# Designing an antibody against Paragonimus dynein light chain

The target is dynein light chain from Paragonimus: MQDNSSHELNSETAFIELNEMPVGMQADAVRFTVDAMNKNHDEGIVAAYVKRVFDRTYEPSWHCVVGRNFGSCVGHEGRSFTYFYLRENAVLLFKCG

The starting antibody Fv, numbered sequentially along its heavy (H:) and light (L:) chains, is: VH: QVQLVQSGAEVKKPGSSVKVSCKASGGTYEGQQNSWVRQAPGQGLEWMGWIIAQYGQTNYAQKFQGRVIITADESSNTAYMELNSLKSEDTAVYYCAKRYFEVLTLSTGKYAPEKEIWGQGTMVTVSS VL: DIVLTQTPLSLPVSLGDQASISCRSSQSLLGPFGMSILHWYLQKPGQSPKLLIYKTSNRASGVPDRFSGSGSGTDFTLKISRVEAEDLGVYFCSQSQIMRSITFGAGTKLELK

The predicted pose of the binder on its target:
């Protein structure tokens, strides 16, 4: 018998590549990203929105990169990193500073 | 537990096409990614492409671009791989694999961990 | 395209030996904090491949703790602390990022001396 948790992929599904955040914080990262993307397609505007809201919600300093294809190598504070795909964009969000 | 059952072995002539099916049964209603990987006799694994049917997205290995068509029928939970213009070097076992990425879906709040299952393989022999 | 080079191609062992298999990537597989997105599969004789290690060092469900993965960037290693008969077969490394292409190494055959 299948798990009672039906799970359909949709435009609010984040594909988690790497995560070093508590579950609630990661859920906020996804939610704020969806909110930003619903308002604007520009990756820079989405990244700025998510960074700003995270700074306000979880204290500075957060950094966010949004794009279809990029390399990265960053340092981050413990339990303050997530990297996921949403709507064909990679989203990198981490705290440093 | 989910199982992937593939269609049976096929013998084909050069220049023809083959379509291999991969049906998921006994498990999760939705798969996230269906990949096709082949293995020539005595050789390693070669990725051919994948489909994420719910996003309507495919990605094909450059070597197979233009010859491979990967499709899925979500109502029957079956994925397909069609390889055209067959050559003798296409003789191989063709595997399907279904990946369930680690996901978080905002609208449902549901978290699903990563897992991966493979079909039993389908031997396709191309000979004149 | 990313090329994965495995060494050795054949690794003869006695049961109980420690075994080590190397995979080198033509391009860095570094993620945002140095952890690389590289996977290991085992294909036993007559069977389909099975996922063994994902994201460099995480054991898949049901995989014994004698298997461990490590590495970063371009260099990755799979270790088996004590080889058992059920471990014999061909080991493949693979790179896979979400929404991207997938690449496999050529394989390393773990076999009895």
């Amino acid at each position: 018998m299948q798990d009672n948790s039906s799970h359909e992929l949709n435009s609010e599904t984040a594909f988690i590549e790497l995560n070093e955040m508590p579950v609630g914080m990661q859920a906020d990262a996804v939610r704020f990203t969806v909110d930003a993307m619903n308002k604007n397609h520009d990756e820079g505007i989405v990244a700025a929105y998510v960074k700003r809201v995270f700074d306000r919600t979880y204290e500075p300093s957060w950094h966010c990169v949004v794009g279809r294809n990029f390399g990265s190598c960053v340092g981050h504070e413990g339990r303050s990193f997530t990297y996921f795909y949403l709507r064909e964009n990679a989203v990198l969000l981490f705290k440093c500073g | 537990q989910v199982q992937l059952v593939q269609s049976g072995a096929e013998v084909k002539k050069p220049g023809s096409s083959v379509k291999v099916s991969c049906k998921a049964s006994g498990g999760t209603y939705e798969g996230q990614q269906n990949s096709w990987v082949r293995q020539a006799p005595g050789q390693g694994l070669e990725w051919m492409g994948w489909i994420i049917a719910q996003y309507g997205q495919t990605n094909y290995a450059q070597k197979f671009q233009g010859r491979v068509i990967i499709t899925a029928d979500e109502s029957s939970n079956t994925a397909y791989m069609e390889l055209n213009s067959l050559k003798s070097e296409d003789t191989a076992v063709y595997y399907c694999a279904k990946r369930y990425f680690e996901v978080l879906t905002l609208s449902t709040g549901k978290y699903a961990p990563e897992k991966e299952i493979w079909g039993q393989g389908t031997m396709v022999t191309v000979s004149s | 395209d990313i090329v994965l080079t495995q060494t050795p191609l054949s690794l003869p062992v006695s049961l109980g030996d420690q075994a080590s298999i190397s995979c080198r990537s033509s391009q860095s597989l570094l993620g945002p904090f140095g952890m690389s997105i590289l996977h290991w599969y085992l294909q036993k004789p007559g069977q389909s491949p099975k996922l063994l290690i994902y994201k460099t060092s995480n054991r898949a469900s049901g995989v014994p703790d004698r298997f461990s993965g490590s590495g970063s960037g371009t260099d990755f290693t799979l270790k088996i602390s004590r080889v058992e008969a059920e471990d014999l077969g061909v080991y493949f490394c693979s790179q896979s990022q979400i929404m991207r292409s997938i690449t496999f190494g050529a394989g390393t055959k773990l076999e009895l001396k």

All structures and binding effects here are model predictions, not experimental findings.

1. Would H:phenylalanine 101 to tyrosine change how the starting design binds? Result: yes, it is predicted to bind more weakly. Both rings, in CDR-H3, rest against the target's Phe15, so the contacts don't explain the loss. The added hydroxyl may be poorly accommodated in a nonpolar spot.

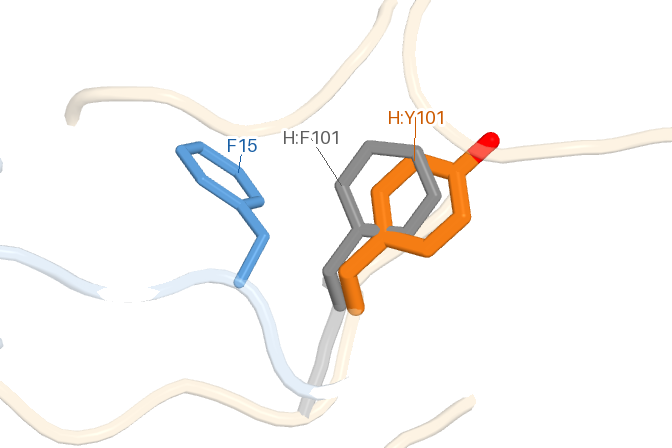
H:phenylalanine 101 to tyrosine beside the target's Phe15, with the old side chain gray, the new one orange and target residues blue. Only one of the repeated predictions is pictured each time, with dashes for its possible hydrogen bonds; only those that persist from model to model count as bonds in the text.

2. What's the verdict on L:phenylalanine 33 to arginine, L:serine 96 to glutamine and L:arginine 100 to serine? Result: unfavorable, with weaker predicted binding. Originally, L:Phe33 lies against the target's Leu18, His76 and Phe81, L:Ser96 grazes Glu17, and L:Arg100 hydrogen-bonds to Asn69. The variant cannot be placed reliably, and no single mutation can be blamed.

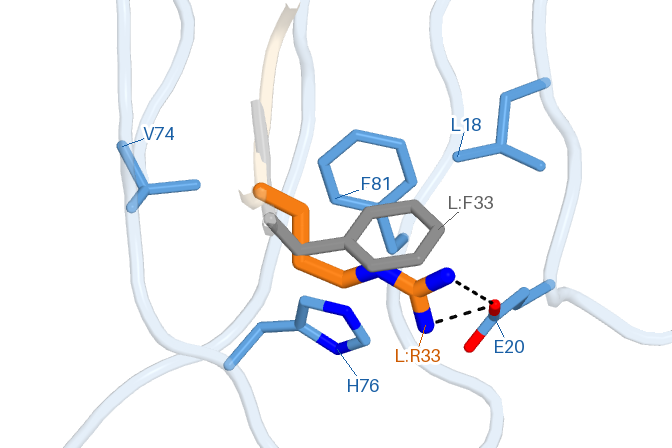
L:phenylalanine 33 to arginine, with the target's Leu18, Glu20, His76 and Phe81.

3. Does L:isoleucine 37 to tyrosine strengthen the binder's hold? Result: no, modelled binding gets weaker. This CDR-L1 position still meets the target's Glu17, and H:Leu106 gains contact with Val30. However, hydrogen bonds from H:Ser107 to the target's Glu12 and from L:Ile98 to Glu17 disappear, suggesting that the bulkier ring nudges neighboring loops out of place.

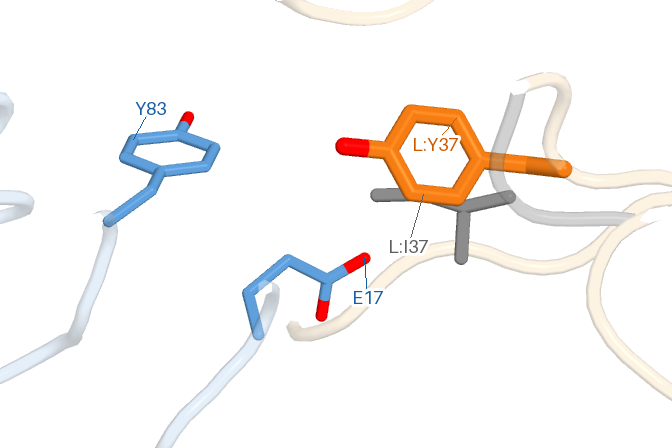
L:isoleucine 37 to tyrosine, with the target's Glu17 and Tyr83.

4. Does the L:phenylalanine 33 to lysine variant bind less or more avidly than the running best? Result: about equally, by prediction. Lysine keeps the contacts with the target's Leu18, His76 and Phe81, adding a salt bridge to Glu20 and a hydrogen bond to His76. These gains may only offset the lost ring and the cost of shedding water. The starting design stays.

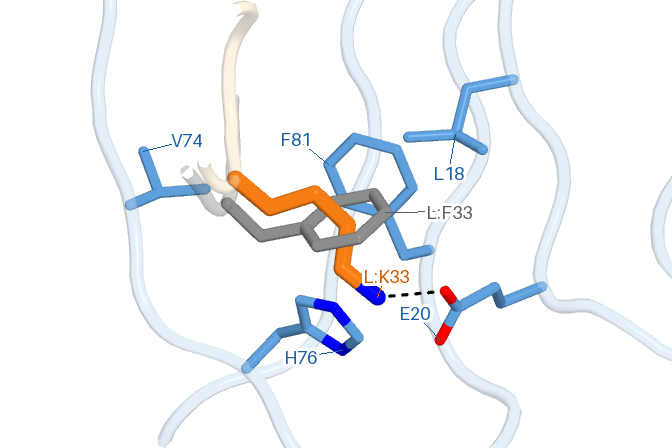
L:phenylalanine 33 to lysine, with the target's Leu18, Glu20, His76 and Phe81.

5. Would H:glutamine 57 to tyrosine, H:leucine 104 to histidine and L:serine 96 to arginine alter binding? Result: yes, predicted binding is far weaker. Beforehand, H:Gln57 touches the target's Glu88 and L:Ser96 skims Glu17, while H:Leu104 pairs backbones with Ala14 and leans on Ala27. No dependable arrangement emerges afterward. Polar histidine may suit that helix surface poorly, but its effect is not isolated.

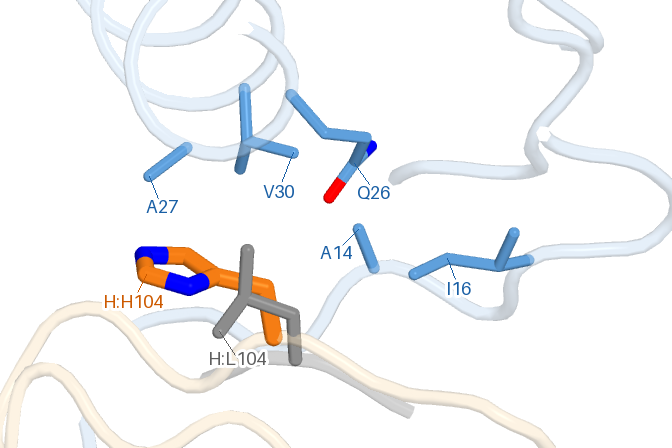
H:leucine 104 to histidine, with the target's Ala14, Ile16, Ala27 and Val30.

6. What's the verdict on H:tyrosine 29 to arginine, H:glutamine 54 to arginine and H:leucine 106 to glycine? Result: strongly unfavorable for computed binding. H:Tyr29 has no lasting target contact to lose, and H:Gln54 touches the target's Leu9. H:Leu106 pairs backbones with Glu12 and nestles against Arg31 and Val34. The variant's position is uncertain. Glycine removes a nonpolar anchor and loosens the loop, a plausible cause, though the arginines may also matter.

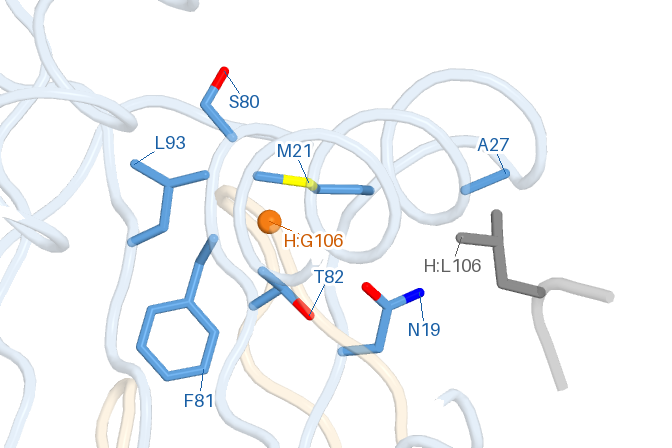
H:leucine 106 to glycine, overlaid on the earlier design's pose, with target residues including Met21, Ala27 and Phe81.

7. Does H:tyrosine 55 to tryptophan tighten the binder's hold? Result: yes, it strengthens predicted binding. In CDR-H2, tyrosine rests on the target's Phe15, whereas tryptophan also reaches Tyr85 and Glu88. Covering more of this aromatic patch probably outweighs the contact H:Gln54 loses with the target's Leu9. This variant becomes the running best.

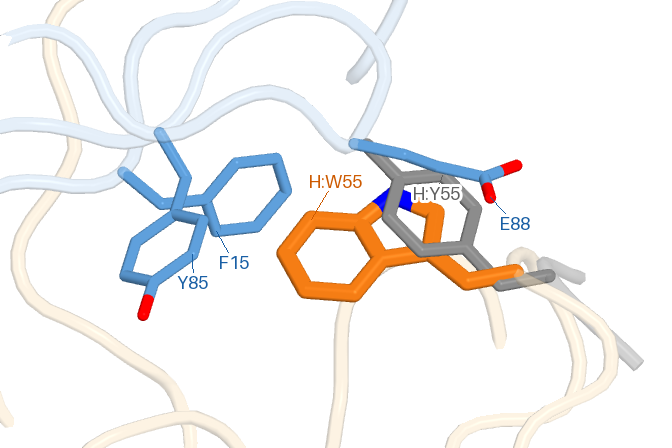
H:tyrosine 55 to tryptophan, the old binder overlaid on the new pose, with the target's Phe15, Tyr85 and Glu88.

8. With H:glutamine 54 to valine, H:glutamate 102 to aspartate and L:phenylalanine 33 to leucine, is binding less or more avid? Result: less avid, the model predicts. H:Val54 gives up faint contacts, while H:Asp102 preserves backbone pairing with the target's Ile16. L:Phe33 now touches the target's Val74, Phe81, Tyr83 and Leu92, and leucine retains only Phe81 and Tyr83. CDR-H3 gains contact with the target's Val23 and Val30 but loosens at Glu12 and Thr13. Reduced nonpolar coverage at L:33 may contribute, though it is not isolated.

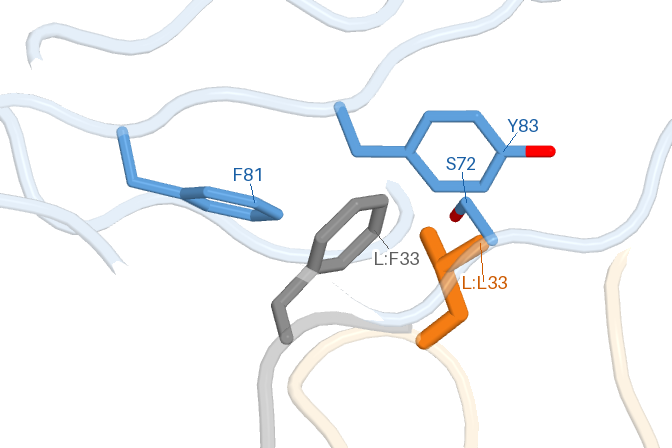
L:phenylalanine 33 to leucine, the old binder overlaid on the new pose, with the target's Ser72, Phe81 and Tyr83.

9. Would H:phenylalanine 101 to arginine bind any differently from the running best? Result: yes, it is expected to bind more weakly. Arginine still lies against the target's Phe15, so the contacts again offer no explanation. Together with tyrosine, it suggests that this position dislikes a polar tip.

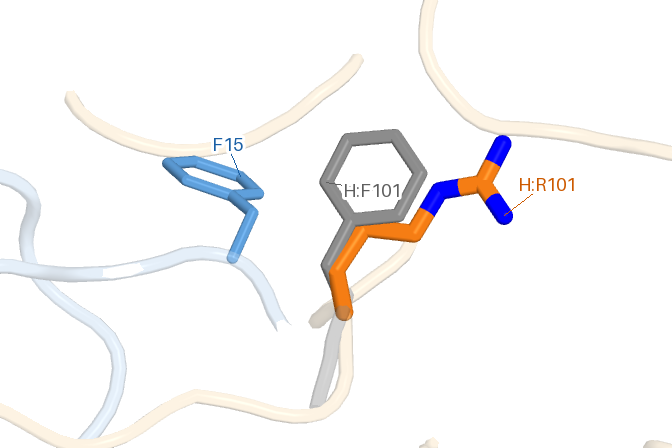
H:phenylalanine 101 to arginine, beside the target's Phe15.

10. What's the verdict on H:valine 103 to threonine? Result: favorable, with stronger predicted binding. Both residues touch the target's Thr13 and Phe15. Nearby, H:Leu104 gains contact with the target's Gln26, and H:Thr105 loses its packing against Thr13. Threonine keeps valine's strand-friendly branched shape and may better suit a partly polar surface, although no new hydrogen bond appears. The mutation is carried forward.

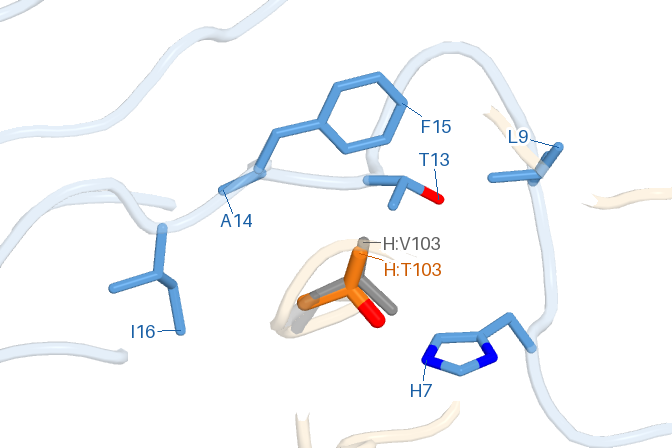
H:valine 103 to threonine, with the target's Leu9, Thr13, Ala14 and Phe15.

11. Does L:proline 32 to glycine strengthen the binder's hold? Result: no, modelled binding stays roughly where it was. Proline touches the target's Ser72 and pairs backbones with Val74, while glycine merely brushes Cys73. Compensation may come from CDR-L3, where L:Gln97 gains contact with the target's Glu17 and L:Arg100 hydrogen-bonds to Asn69. Proline stays.

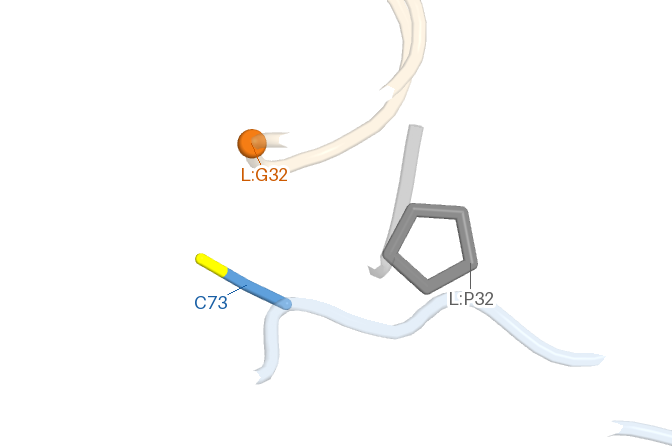
L:proline 32 to glycine, the old binder overlaid on the new pose, with the target's Cys73.

12. Do H:leucine 104 to tyrosine, H:threonine 105 to aspartate and L:proline 32 to valine make binding less or more avid? Result: more avid, by prediction. H:Tyr104 keeps the backbone bond to the target's Ala14 and contact with Ala27, trading Gln26 for Val30. H:Asp105 forfeits a hydrogen bond to the target's Thr13, and L:Val32 retains Ser72 but loses the Val74 bond. Elsewhere, H:Tyr111 engages the target's Val23, H:Trp55 reaches Glu8, and H:Ser107 loses its bond to Glu12. Better coverage of the helix may explain the gain, but credit belongs to the set, which becomes the running best.

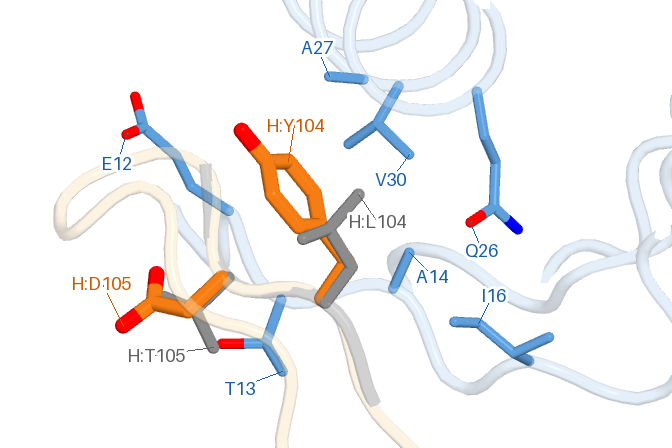
H:leucine 104 to tyrosine and H:threonine 105 to aspartate, with the target's Glu12, Thr13, Ala14, Ala27 and Val30.

13. Would H:phenylalanine 101 to tyrosine change binding in this new background? Result: yes, predicted binding is weaker again. Contact with the target's Phe15 persists, while H:Trp55 loses its packing against Glu8. The repeat supports the inference that a plain nonpolar ring fits better here.

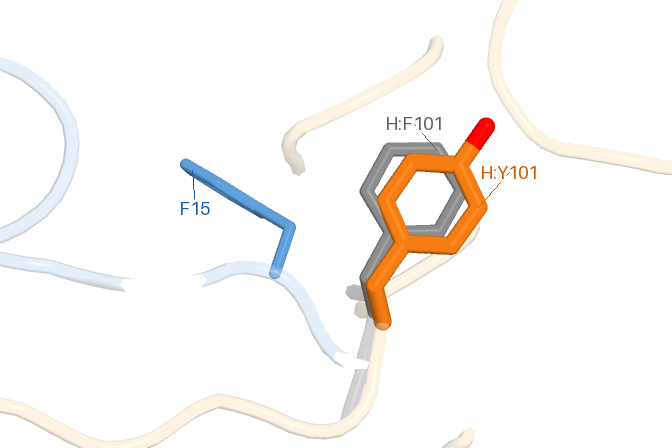
H:phenylalanine 101 to tyrosine, next to the target's Phe15.

14. What's the verdict on H:glutamate 30 to aspartate, H:aspartate 105 to isoleucine and H:leucine 106 to isoleucine? Result: unfavorable, with weaker computed binding. The shorter H:Asp30 loses a hydrogen bond to the target's Thr13, and H:105 remains peripheral. H:Ile106 keeps the target's Glu12 and Val34 but swaps Arg31 for Val30. H:Gln32 gains the target's Phe15, while H:Trp55 slips from Glu8. Reach and branching may matter, but these effects cannot be separated.

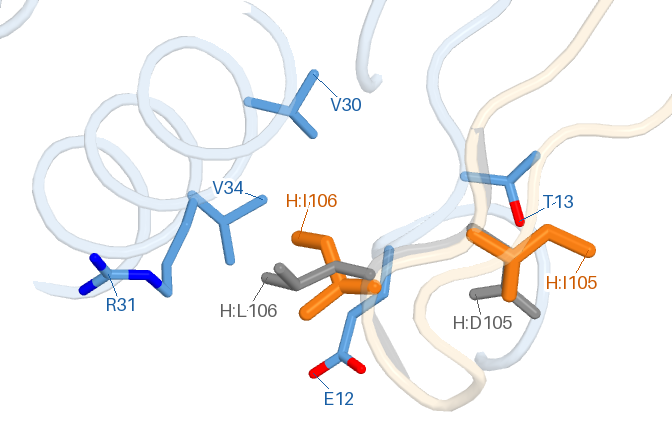
H:leucine 106 to isoleucine and H:aspartate 105 to isoleucine, with the target's Glu12, Thr13, Val30, Arg31 and Val34.

15. Does L:glutamine 97 to proline strengthen the binder's hold? Result: no, predicted binding is essentially unchanged. Glutamine rests against the target's Glu17, which proline only grazes. H:Gln32 gains the target's Phe15 as L:Phe33 loses Phe81, changes that may cancel. Glutamine stays.

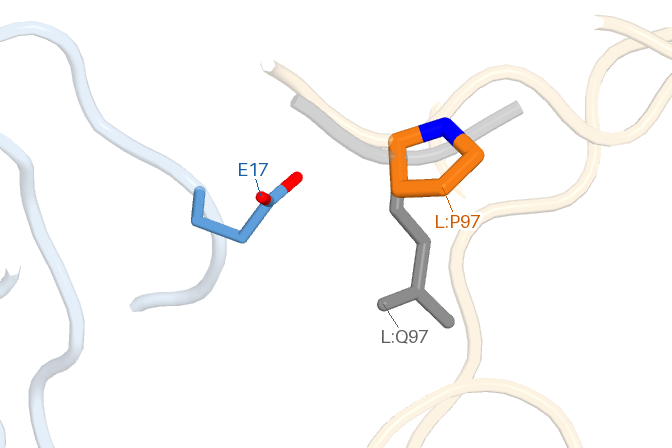
L:glutamine 97 to proline, beside the target's Glu17.

The overall best is variant 12, carrying H:Trp55, H:Thr103, H:Tyr104, H:Asp105 and L:Val32. Its interface is modelled with confidence, and its predicted binding is far stronger than the starting design's.

Its sequence is: VH: QVQLVQSGAEVKKPGSSVKVSCKASGGTYEGQQNSWVRQAPGQGLEWMGWIIAQWGQTNYAQKFQGRVIITADESSNTAYMELNSLKSEDTAVYYCAKRYFETYDLSTGKYAPEKEIWGQGTMVTVSS VL: DIVLTQTPLSLPVSLGDQASISCRSSQSLLGVFGMSILHWYLQKPGQSPKLLIYKTSNRASGVPDRFSGSGSGTDFTLKISRVEAEDLGVYFCSQSQIMRSITFGAGTKLELK

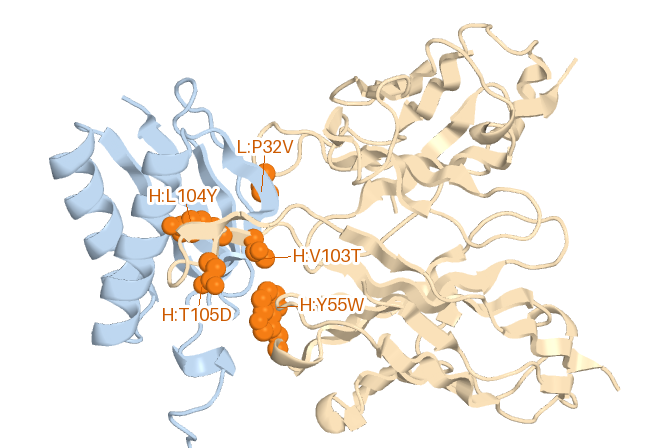
The final complex, with the target pale blue, the binder pale orange and side chains that differ from the start as orange spheres.

So what does this target want? The predictions favor a CDR-H3 that runs alongside the target's strand, with H:102, H:104 and H:106 pairing backbones with Ile16, Ala14 and Glu12. Threonine suits H:103. Bulky, largely nonpolar side chains cover the adjacent target helix: H:Tyr104 at Ala27 and Val30, H:Leu106 at Arg31 and Val34, and H:Tyr111 at Val23 and Gln26.

Around the target's Phe15, the predictions favor phenylalanine at H:101 and tryptophan at H:55, which extends to Tyr85 and Glu88. Isoleucines at L:37 and L:98 meet the target's Glu17, and L:Phe33 covers the patch of Leu18, Phe81, Tyr83 and Leu92. Lysine at L:33, glycine at L:32 and proline at L:97 are tolerated without predicted gain.

The predictions argue against polar tips at H:101 and tyrosine at L:37. Histidine at H:104 and glycine or isoleucine at H:106 also warrant caution, though they appear only alongside other mutations.